The target is a blue (type 1) copper domain-containing protein from an Acidobacteriota bacterium, possibly just one domain of it.

Target sequence: MKGPRAVAVAVSVLALTAGAHTLDAGGKDRDSTPSHIVVAFGAGLNTAQPGNTPNHHIIPQEFTVRITHAKKLDGTVVVVPATVNFIVSGFHWPWVYNNGVTLEEVQSHVPAAGLFVNYNVDVFAKGVDPGTPPTFANAGVNPSGVMNRTDSFGFSMPGTYLVICNVRGHFIDGMYAWIHVVDEDDN

The site is mostly loops. It includes a hydrophobic patch of Phe91, Leu115 and Phe116, the polar side chains of His56 and helical His170, and the stretch from Asp129 to Gly131. The binder is a 92-residue miniprotein that meets this surface mainly with its fourth and fifth helices.

Starting binder: MSLIEKGMEKVEEILKGKSLKEILSEETGDALFEALKEFLLESGDPDDLEFLVFNIMKNGLSGFSKFNEEEKEEIYNFIAEKAYEVIEYLSK

Backbone model:
């Protein structure tokens, strides 16, 4: 069904925050849906000690952001992108797929071996390559193999965007999330 | 010398002078497993071991010019699989 995935439901994030207890089902959801969000990309215990669980999590794993609009001095209305800021903690590589790419599709193309998923079909954007300083062109990224950085993404089109960690073992461990992008004018 | 540089030198020492068949052998795999385990125990972070493998893939190792791209990929995949075996071993 294209409708539910094409139109984000801002339920889970708002239910978990500071007393804003709205589900995205009505006319107030736009007011409580952020235009900018900070998301943990690598959260949890990450040590090599026996029995410890790697930090292969994106928190929140499903969230909604909204596109806004601004009026220029000449009267033209322009789209102001919804912004997701991943705080990348550790050796991770965000890959964001365009609306329409499903988790199952990516899972079916995970290679049997190697370090990365590298499914290069219908990719919206990639975070900075964690080992290549000249490719640290994305906003907020520290270049020097620093494990804590910000990878930022702007979305100008509504839809549901899958983000994964491209490190194969991390993706297999469940390191992926859904970004629901809505337009403030959709209500 | 950084921990990553030490790890790369140790892997290079293990692989140096070997043919493709020798590199992909059980004996070499066991040596790699032990070296990568030692690295991970020192670093304390399984993601550092993955980062080590990434640096090997990115920069290559001394003596790899004799291998074509397909052979290099086989070697890199073999090293990555040993790293994942270490991670699994120490995570249980």
């Amino acid at each position: 069904m294209k409708g539910p995935r094409a139109v984000a439901v801002a339920v889970s994030v708002l239910a978990l925050t500071a007393g804003a207890h709205t589900l995205d089902a009505g006319g107030k959801d736009r007011d409580s849906t952020p235009s900018h969000i900070v998301v943990a990309f690598g959260a949890g215990l990450n040590t090599a000690q026996p029995g410890n669980t790697p930090n292969h999590h994106i928190i929140p794993q499903e969230f909604t952001v909204r596109i806004t609009h601004a009026k220029k001095l000449d009267g033209t209305v322009v789209v102001v992108p919804a912004t997701v800021n991943f705080i990348v903690s550790g050796f991770h590589w965000p890959w964001v797929y365009n609306n329409g790419v499903t988790l199952e599709e990516v899972q079916s193309h995970v290679p049997a071996a190697g370090l990365f998923v590298n499914y290069n079909v219908d990719v919206f954007a990639k975070g900075v390559d964690p080992g290549t300083p000249p490719t640290f062109a994305n906003a907020g990224v520290n270049p020097s193999g620093v494990m804590n950085r910000t990878d930022s993404f702007g979305f100008s089109m509504p839809g549901t965007y899958l983000v994964i960690c491209n490190v194969r073992g991390h993706f297999i461990d469940g390191m992926y999330a859904w970004i629901h992008v809505v337009d403030e004018d959709d209500n | 010398m950084s921990l990553i540089e030490k790890g790369m030198e140790k892997v290079e020492e293990i692989l140096k002078g070997k043919s493709l068949k020798e590199i992909l052998s059980e004996e070499t795999g066991d040596a790699l497993f032990e070296a990568l385990k030692e690295f991970l125990l020192e670093s304390g972070d399984p993601d550092d071991l993955e980062f080590l493998v990434f640096n090997i893939m990115k920069n290559g190792l001394s003596g790899f010019s004799k291998f074509n791209e397909e052979e290099k990929e086989e070697i890199y995949n073999f090293i990555a699989e040993k790293a994942y075996e270490v991670i699994e071993y120490l995570s249980k």

All structures here are computed, and every statement about binding is a prediction from a modeled interface, not a measurement. Each mutant is built on and compared with the baseline, the best design up to that point.

## Mutant 1: F54Y and I79M

The binder's Phe54, in helix 4, lies against target Phe91, Leu115, Phe116 and Gly131, while Ile79 in helix 5 has no lasting target contact. The pair is predicted to be advantageous and becomes the baseline. Tyr54 keeps the ring's contacts, adds target Asp129 and Pro130, and hydrogen-bonds to Asp129. Met79 stays off the interface, so the new hydroxyl is the likelier cause, though neither mutation is tested alone.

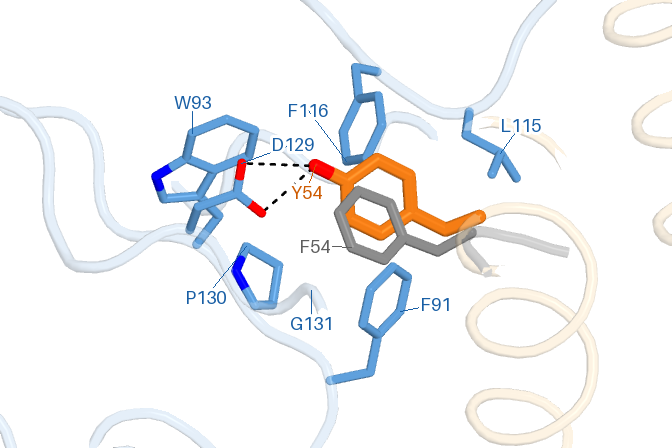
F54Y near target Phe91, Leu115, Phe116 and Asp129, with the old side chain gray, the new one orange and target residues blue. In every panel, a dashed line is a polar contact in that particular model; a bond that most other predictions lack is treated as absent in the text.

## Mutant 2: E50D and M57A

In helix 4, the binder's Glu50 rests on target Phe91 and Leu115 and hydrogen-bonds to His170, while Met57 only grazes Phe116. Predicted binding is much weaker, and the baseline stays. The model finds no reliable placement for this binder. Aspartate keeps the charge but may be too short to reach His170, although the loss of methionine could also contribute.

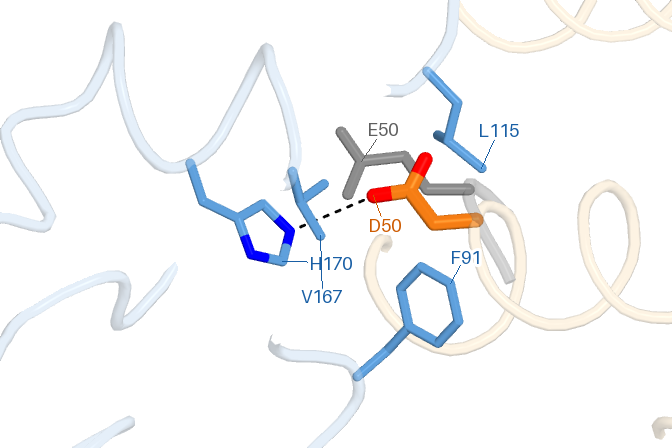
E50D with target Phe91, Leu115, Val167 and His170.

## Mutant 3: D47Y and F51Q

The binder's Asp47 hydrogen-bonds to target His56 and His170, and Phe51, a turn along helix 4, contacts Phe91. The calculation strongly disfavors the pair, which is dropped. No dependable pose emerges. Replacing a small carboxylate with a bulky ring could disrupt the histidine bonds, but this mutant alone cannot separate the two mutations.

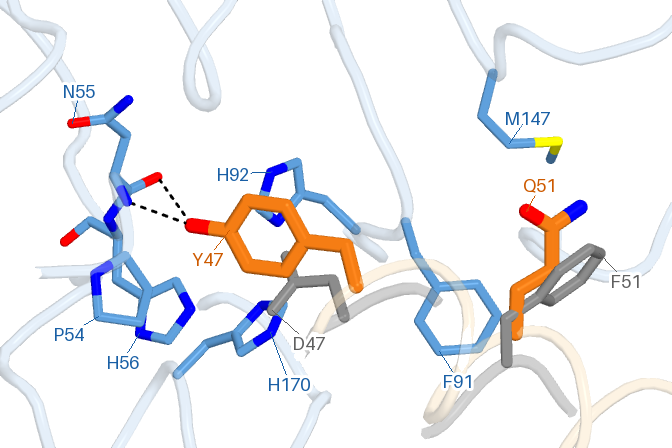
D47Y and F51Q with target His56, Phe91, His92 and His170.

## Mutant 4: D47L

Leucine replaces the binder's Asp47, the partner of target His56 and His170. The mutation is predicted to be damaging and is not kept. Leu47 leans on target Phe91, but its side chain cannot form hydrogen bonds. The hydrophobic contact apparently does not make up for the lost polar ones.

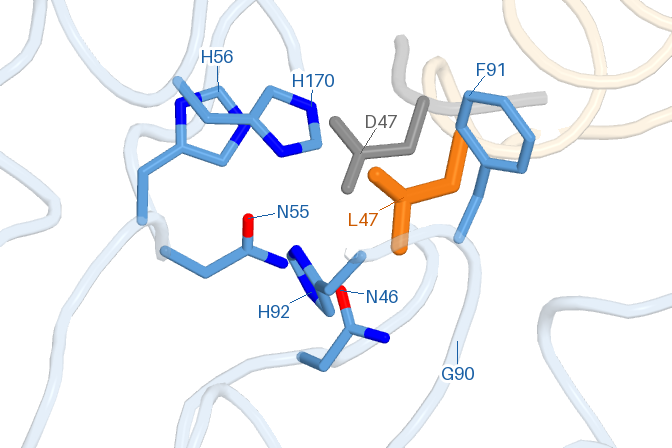
D47L with target His56, Phe91 and His170.

## Mutant 5: F51Q

The binder's Phe51, which touches target Phe91, now changes to glutamine alone. Predicted binding is stronger, making this the new baseline. Gln51 still contacts Phe91 and adds a hydrogen bond to the backbone of target Pro130, although binder Ala80 loses touch with target Gly114. The amide probably helps by satisfying an exposed loop carbonyl, which a phenyl ring cannot do. This points to D47Y as the problem in mutant 3.

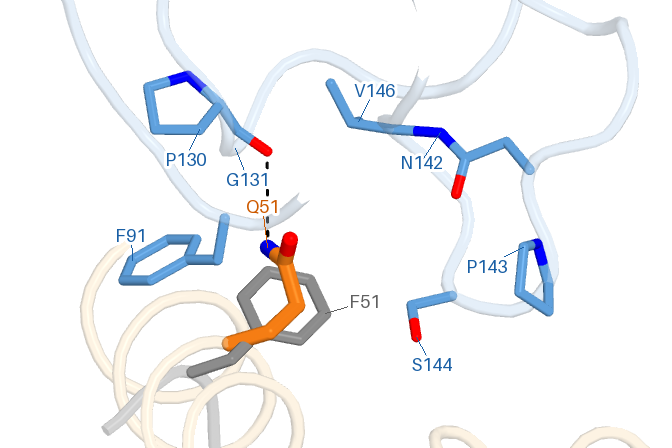
F51Q with target Phe91, Pro130 and Gly131.

## Mutant 6: D48A and E50Q

In this baseline, the binder's Asp48 hydrogen-bonds to target Ser144, while Glu50 bonds to His170 and lies against Phe91 and Leu115. Neutralizing both is predicted to be severely damaging, so neither mutation is retained. The model cannot place the binder with confidence. Either lost carboxylate could be responsible on this evidence.

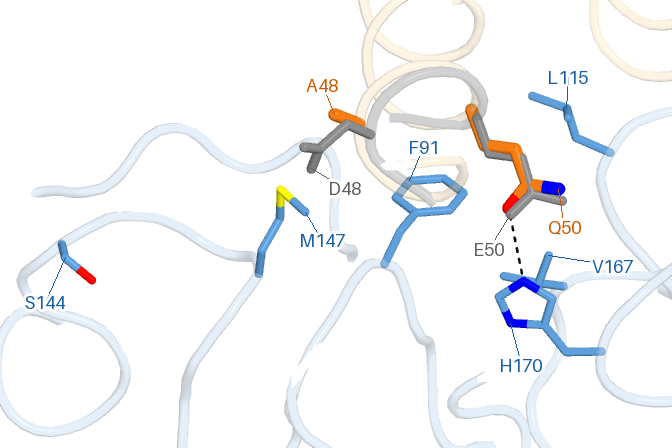
D48A and E50Q with target Phe91, Leu115, Ser144 and His170.

## Mutant 7: A80V

The binder's Ala80, in helix 5, has no persistent target contact at this stage. Valine is favored by the calculation and joins the baseline. Val80 reaches target Gly114, while a hydrogen bond from binder Asp47 to target Asn46 disappears. Glycine leaves the loop backbone exposed, and a slightly larger nonpolar side chain plausibly fills the gap beside it.

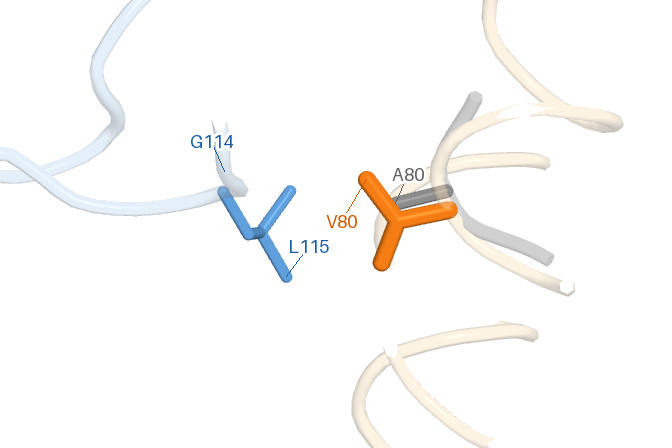
A80V with target Gly114 and Leu115.

## Mutant 8: E50Q

Glutamine alone replaces the binder's Glu50, which contacts target Phe91, Leu115 and His170 and hydrogen-bonds to the histidine. Predicted binding is far weaker, and Glu50 stays. Gln50 keeps the hydrophobic contacts but loses His170. In helix 5, Val80 gains contact with target Leu115, and Tyr84 trades Leu115 for a hydrogen bond to the Gly114 backbone. Because glutamine is nearly the same size as glutamate, the carboxylate itself appears to matter.

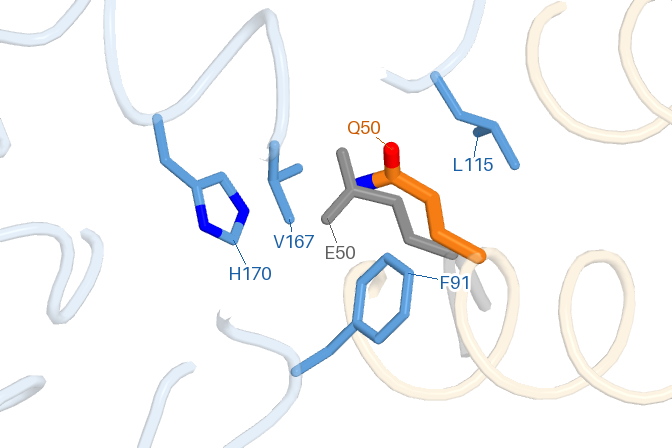
E50Q with target Phe91, Leu115, Val167 and His170.

## Mutant 9: L40I and L90D

The binder's Leu40, in helix 3, brushes target Pro50, and Leu90, at the end of helix 5, rests on the same proline. The pair is predicted to be tolerated, with no clear gain, so the baseline is unchanged. Neither new residue holds a target contact, suggesting that these peripheral leucines contribute little.

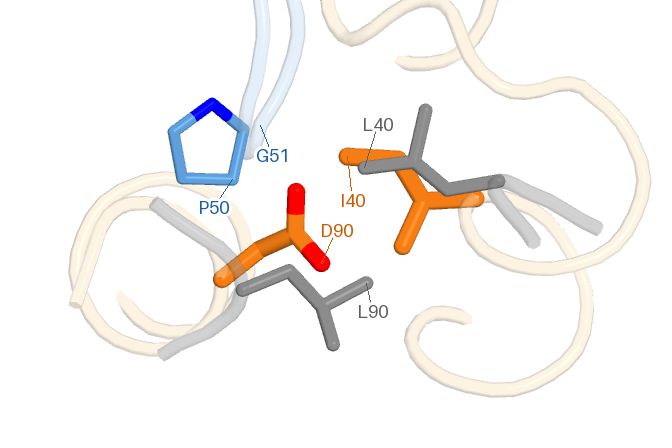
L40I and L90D with target Pro50 and Gly51.

## Mutant 10: D48A

The binder's Asp48, which no longer has a consistent target contact, becomes alanine. Predicted binding is essentially unchanged, and the mutation is not carried forward. Ala48 makes no lasting contact either. Together with mutant 8, this suggests that E50Q accounts for the loss in mutant 6.

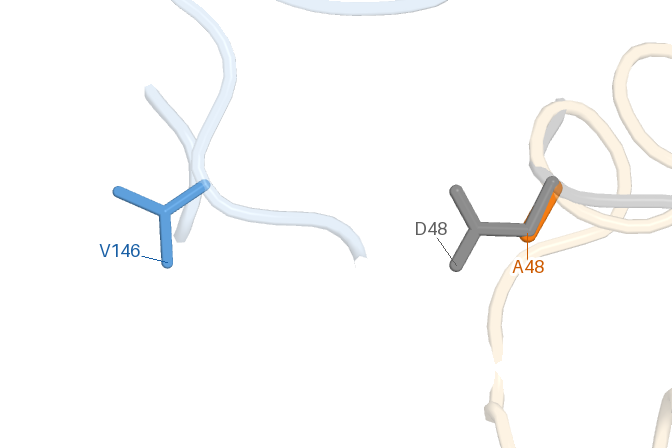
D48A with target Val146.

## Mutant 11: Y54W

The binder's Tyr54 spans target Phe91, Leu115, Phe116 and Asp129 to Gly131, with a hydrogen bond to Asp129. Tryptophan is heavily disfavored by the calculation, and tyrosine remains. There is no trustworthy pose to inspect. Since the starting phenylalanine docks without a hydroxyl, the indole's size or shape is probably a problem beyond the loss of that bond.

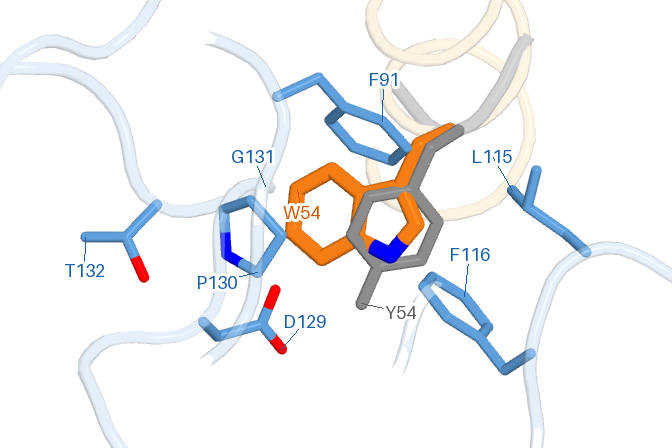
Y54W laid onto the baseline's pose, with target Phe91, Leu115, Phe116 and Asp129.

## Mutant 12: L40V and Y84R

The binder's Leu40 makes glancing contact with target Pro50, and Tyr84 in helix 5 lies on target Leu115. Predicted binding is weaker, and the pair is set aside. Val40 still skims Pro50, whereas Arg84 gives up Leu115 and sits near target Arg168. Lost packing and repulsion between positive charges make Y84R the likelier cause.

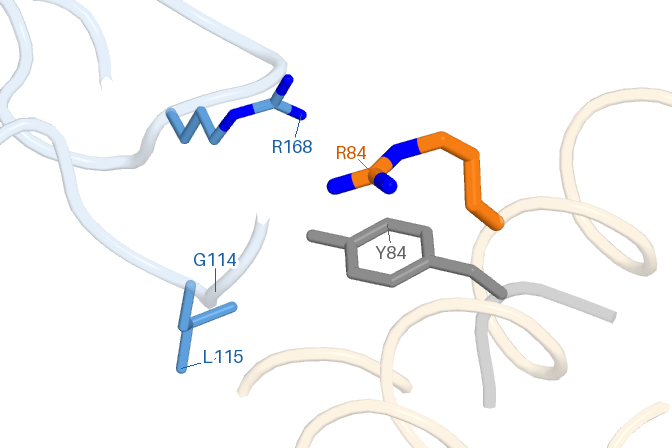
Y84R with target Gly114, Leu115 and Arg168.

## Mutant 13: E50Y and L90R

The binder's Glu50 bonds to target His170 beside Phe91 and Leu115, while Leu90 contacts Pro50. These mutations are predicted to be highly damaging and are discarded. Tyr50 touches the same residues without the hydrogen bond, and Arg90 only skims the target loop from Thr47 to Asn52.

The binder also shifts. Its Asp47 leaves both histidines for target Phe91, bonding to the backbone there, and Met57 gains contact with target Leu115 as Tyr84 loses it. Disruption of the histidine bonds is a plausible explanation, though L90R may share the responsibility.

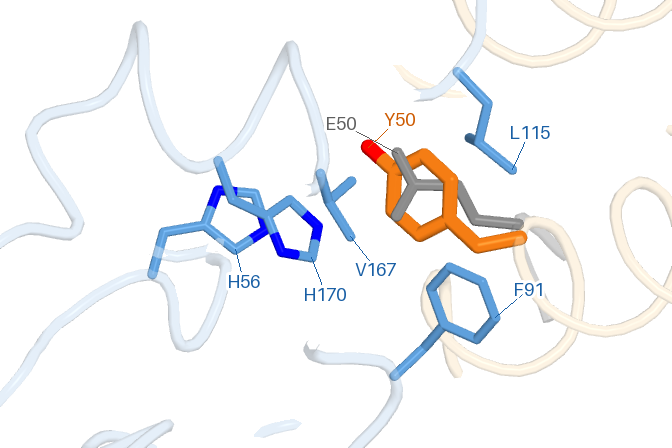
E50Y with target His56, Phe91, Leu115 and His170.

## Mutant 14: L40V

Valine alone replaces the binder's Leu40, at the fringe of target Pro50. The calculation is indifferent to the mutation, so the baseline stands. Val40 has no stable target contact, and binder Asp47 gains some packing against target His56. This supports Y84R as the source of the loss in mutant 12.

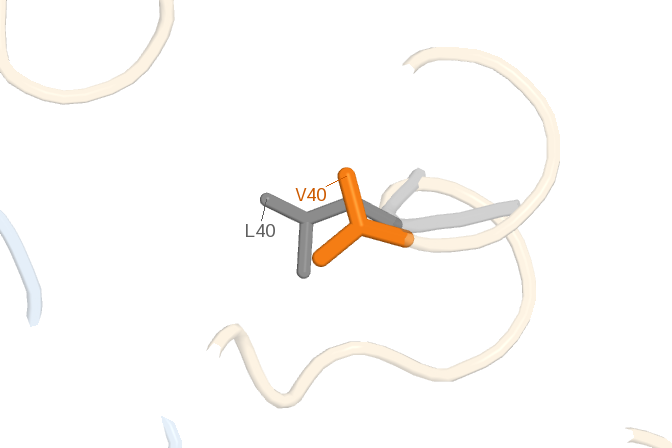
L40V, with no target residue close enough to be drawn.

## Mutant 15: E50R

Arginine reverses the charge of the binder's Glu50, which sits against target Phe91 and Leu115 and bonds to His170. Predicted binding falls sharply, and the mutation is rejected. The model settles on no credible pose. A long, positive hydrogen-bond donor presumably cannot stand in for a carboxylate next to this histidine.

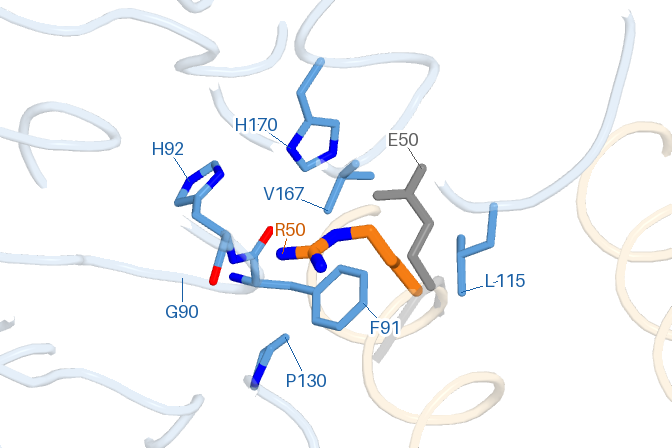
E50R laid onto the baseline's pose, with target Phe91, Leu115 and His170.

## Mutant 16: L40M

Methionine replaces the binder's Leu40, which only just reaches target Pro50. It is predicted to be tolerated without benefit and is not adopted. Met40 forms no lasting target contact. Like isoleucine and valine here, it seems too peripheral to matter.

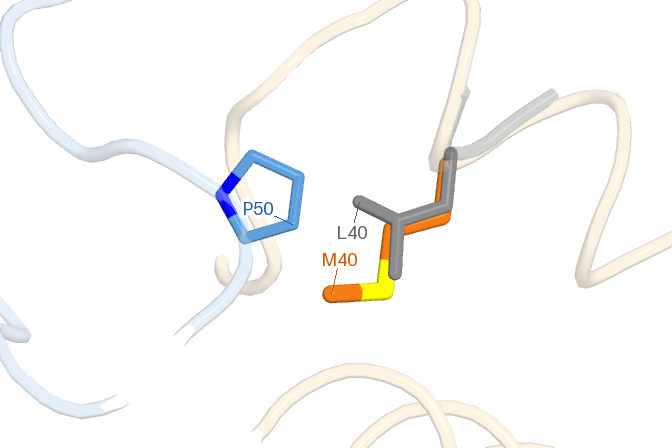
L40M with target Pro50.

## The final design

The best design is mutant 7, which carries F51Q, F54Y, I79M and A80V. Its predicted binding is much stronger than that of the starting binder, and its interface is modeled with confidence.

Final binder: MSLIEKGMEKVEEILKGKSLKEILSEETGDALFEALKEFLLESGDPDDLEQLVYNIMKNGLSGFSKFNEEEKEEIYNFMVEKAYEVIEYLSK

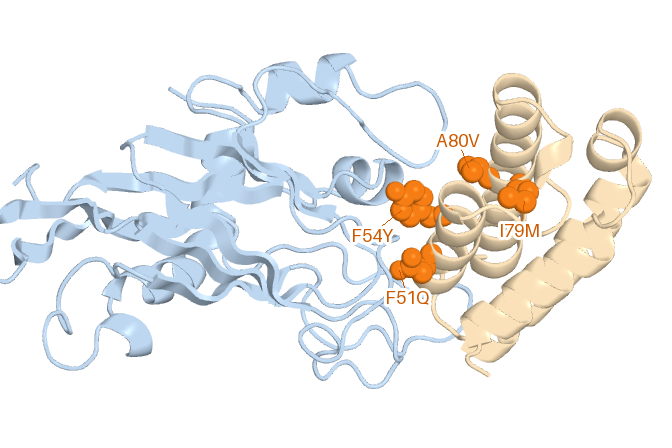
The whole final complex, with the target pale blue, the binder pale orange and the side chains that differ from the start as orange spheres.

## What this target wants

The predictions favor a binder whose helix 4 presents carboxylates to the target's histidines: Asp47 to His56 and His170, and Glu50 to His170. Every mutant that alters either residue is disfavored. Glu50 seems to need both its charge and its reach, as even glutamine is a poor substitute.

Further along that helix, the calculation favors side chains that combine packing with a hydrogen bond. Gln51 lies on target Phe91 and bonds to the Pro130 backbone. Tyr54 covers Phe91, Leu115 and Phe116 and bonds to Asp129. Binder Lys58 also forms a salt bridge with Asp129, though it is never varied.

On helix 5, the favored design places a compact nonpolar Val80 against target Gly114 and the ring of Tyr84 on Leu115. At the margins, binder Leu41 and Leu90 contact target Pro50. Leu41 is untested, while positions 40, 48 and 90 accept at least some substitutions with little predicted effect.

The predictions argue against removing either histidine-facing carboxylate, enlarging position 54 to tryptophan, or placing a positive charge at position 84 beside target Arg168.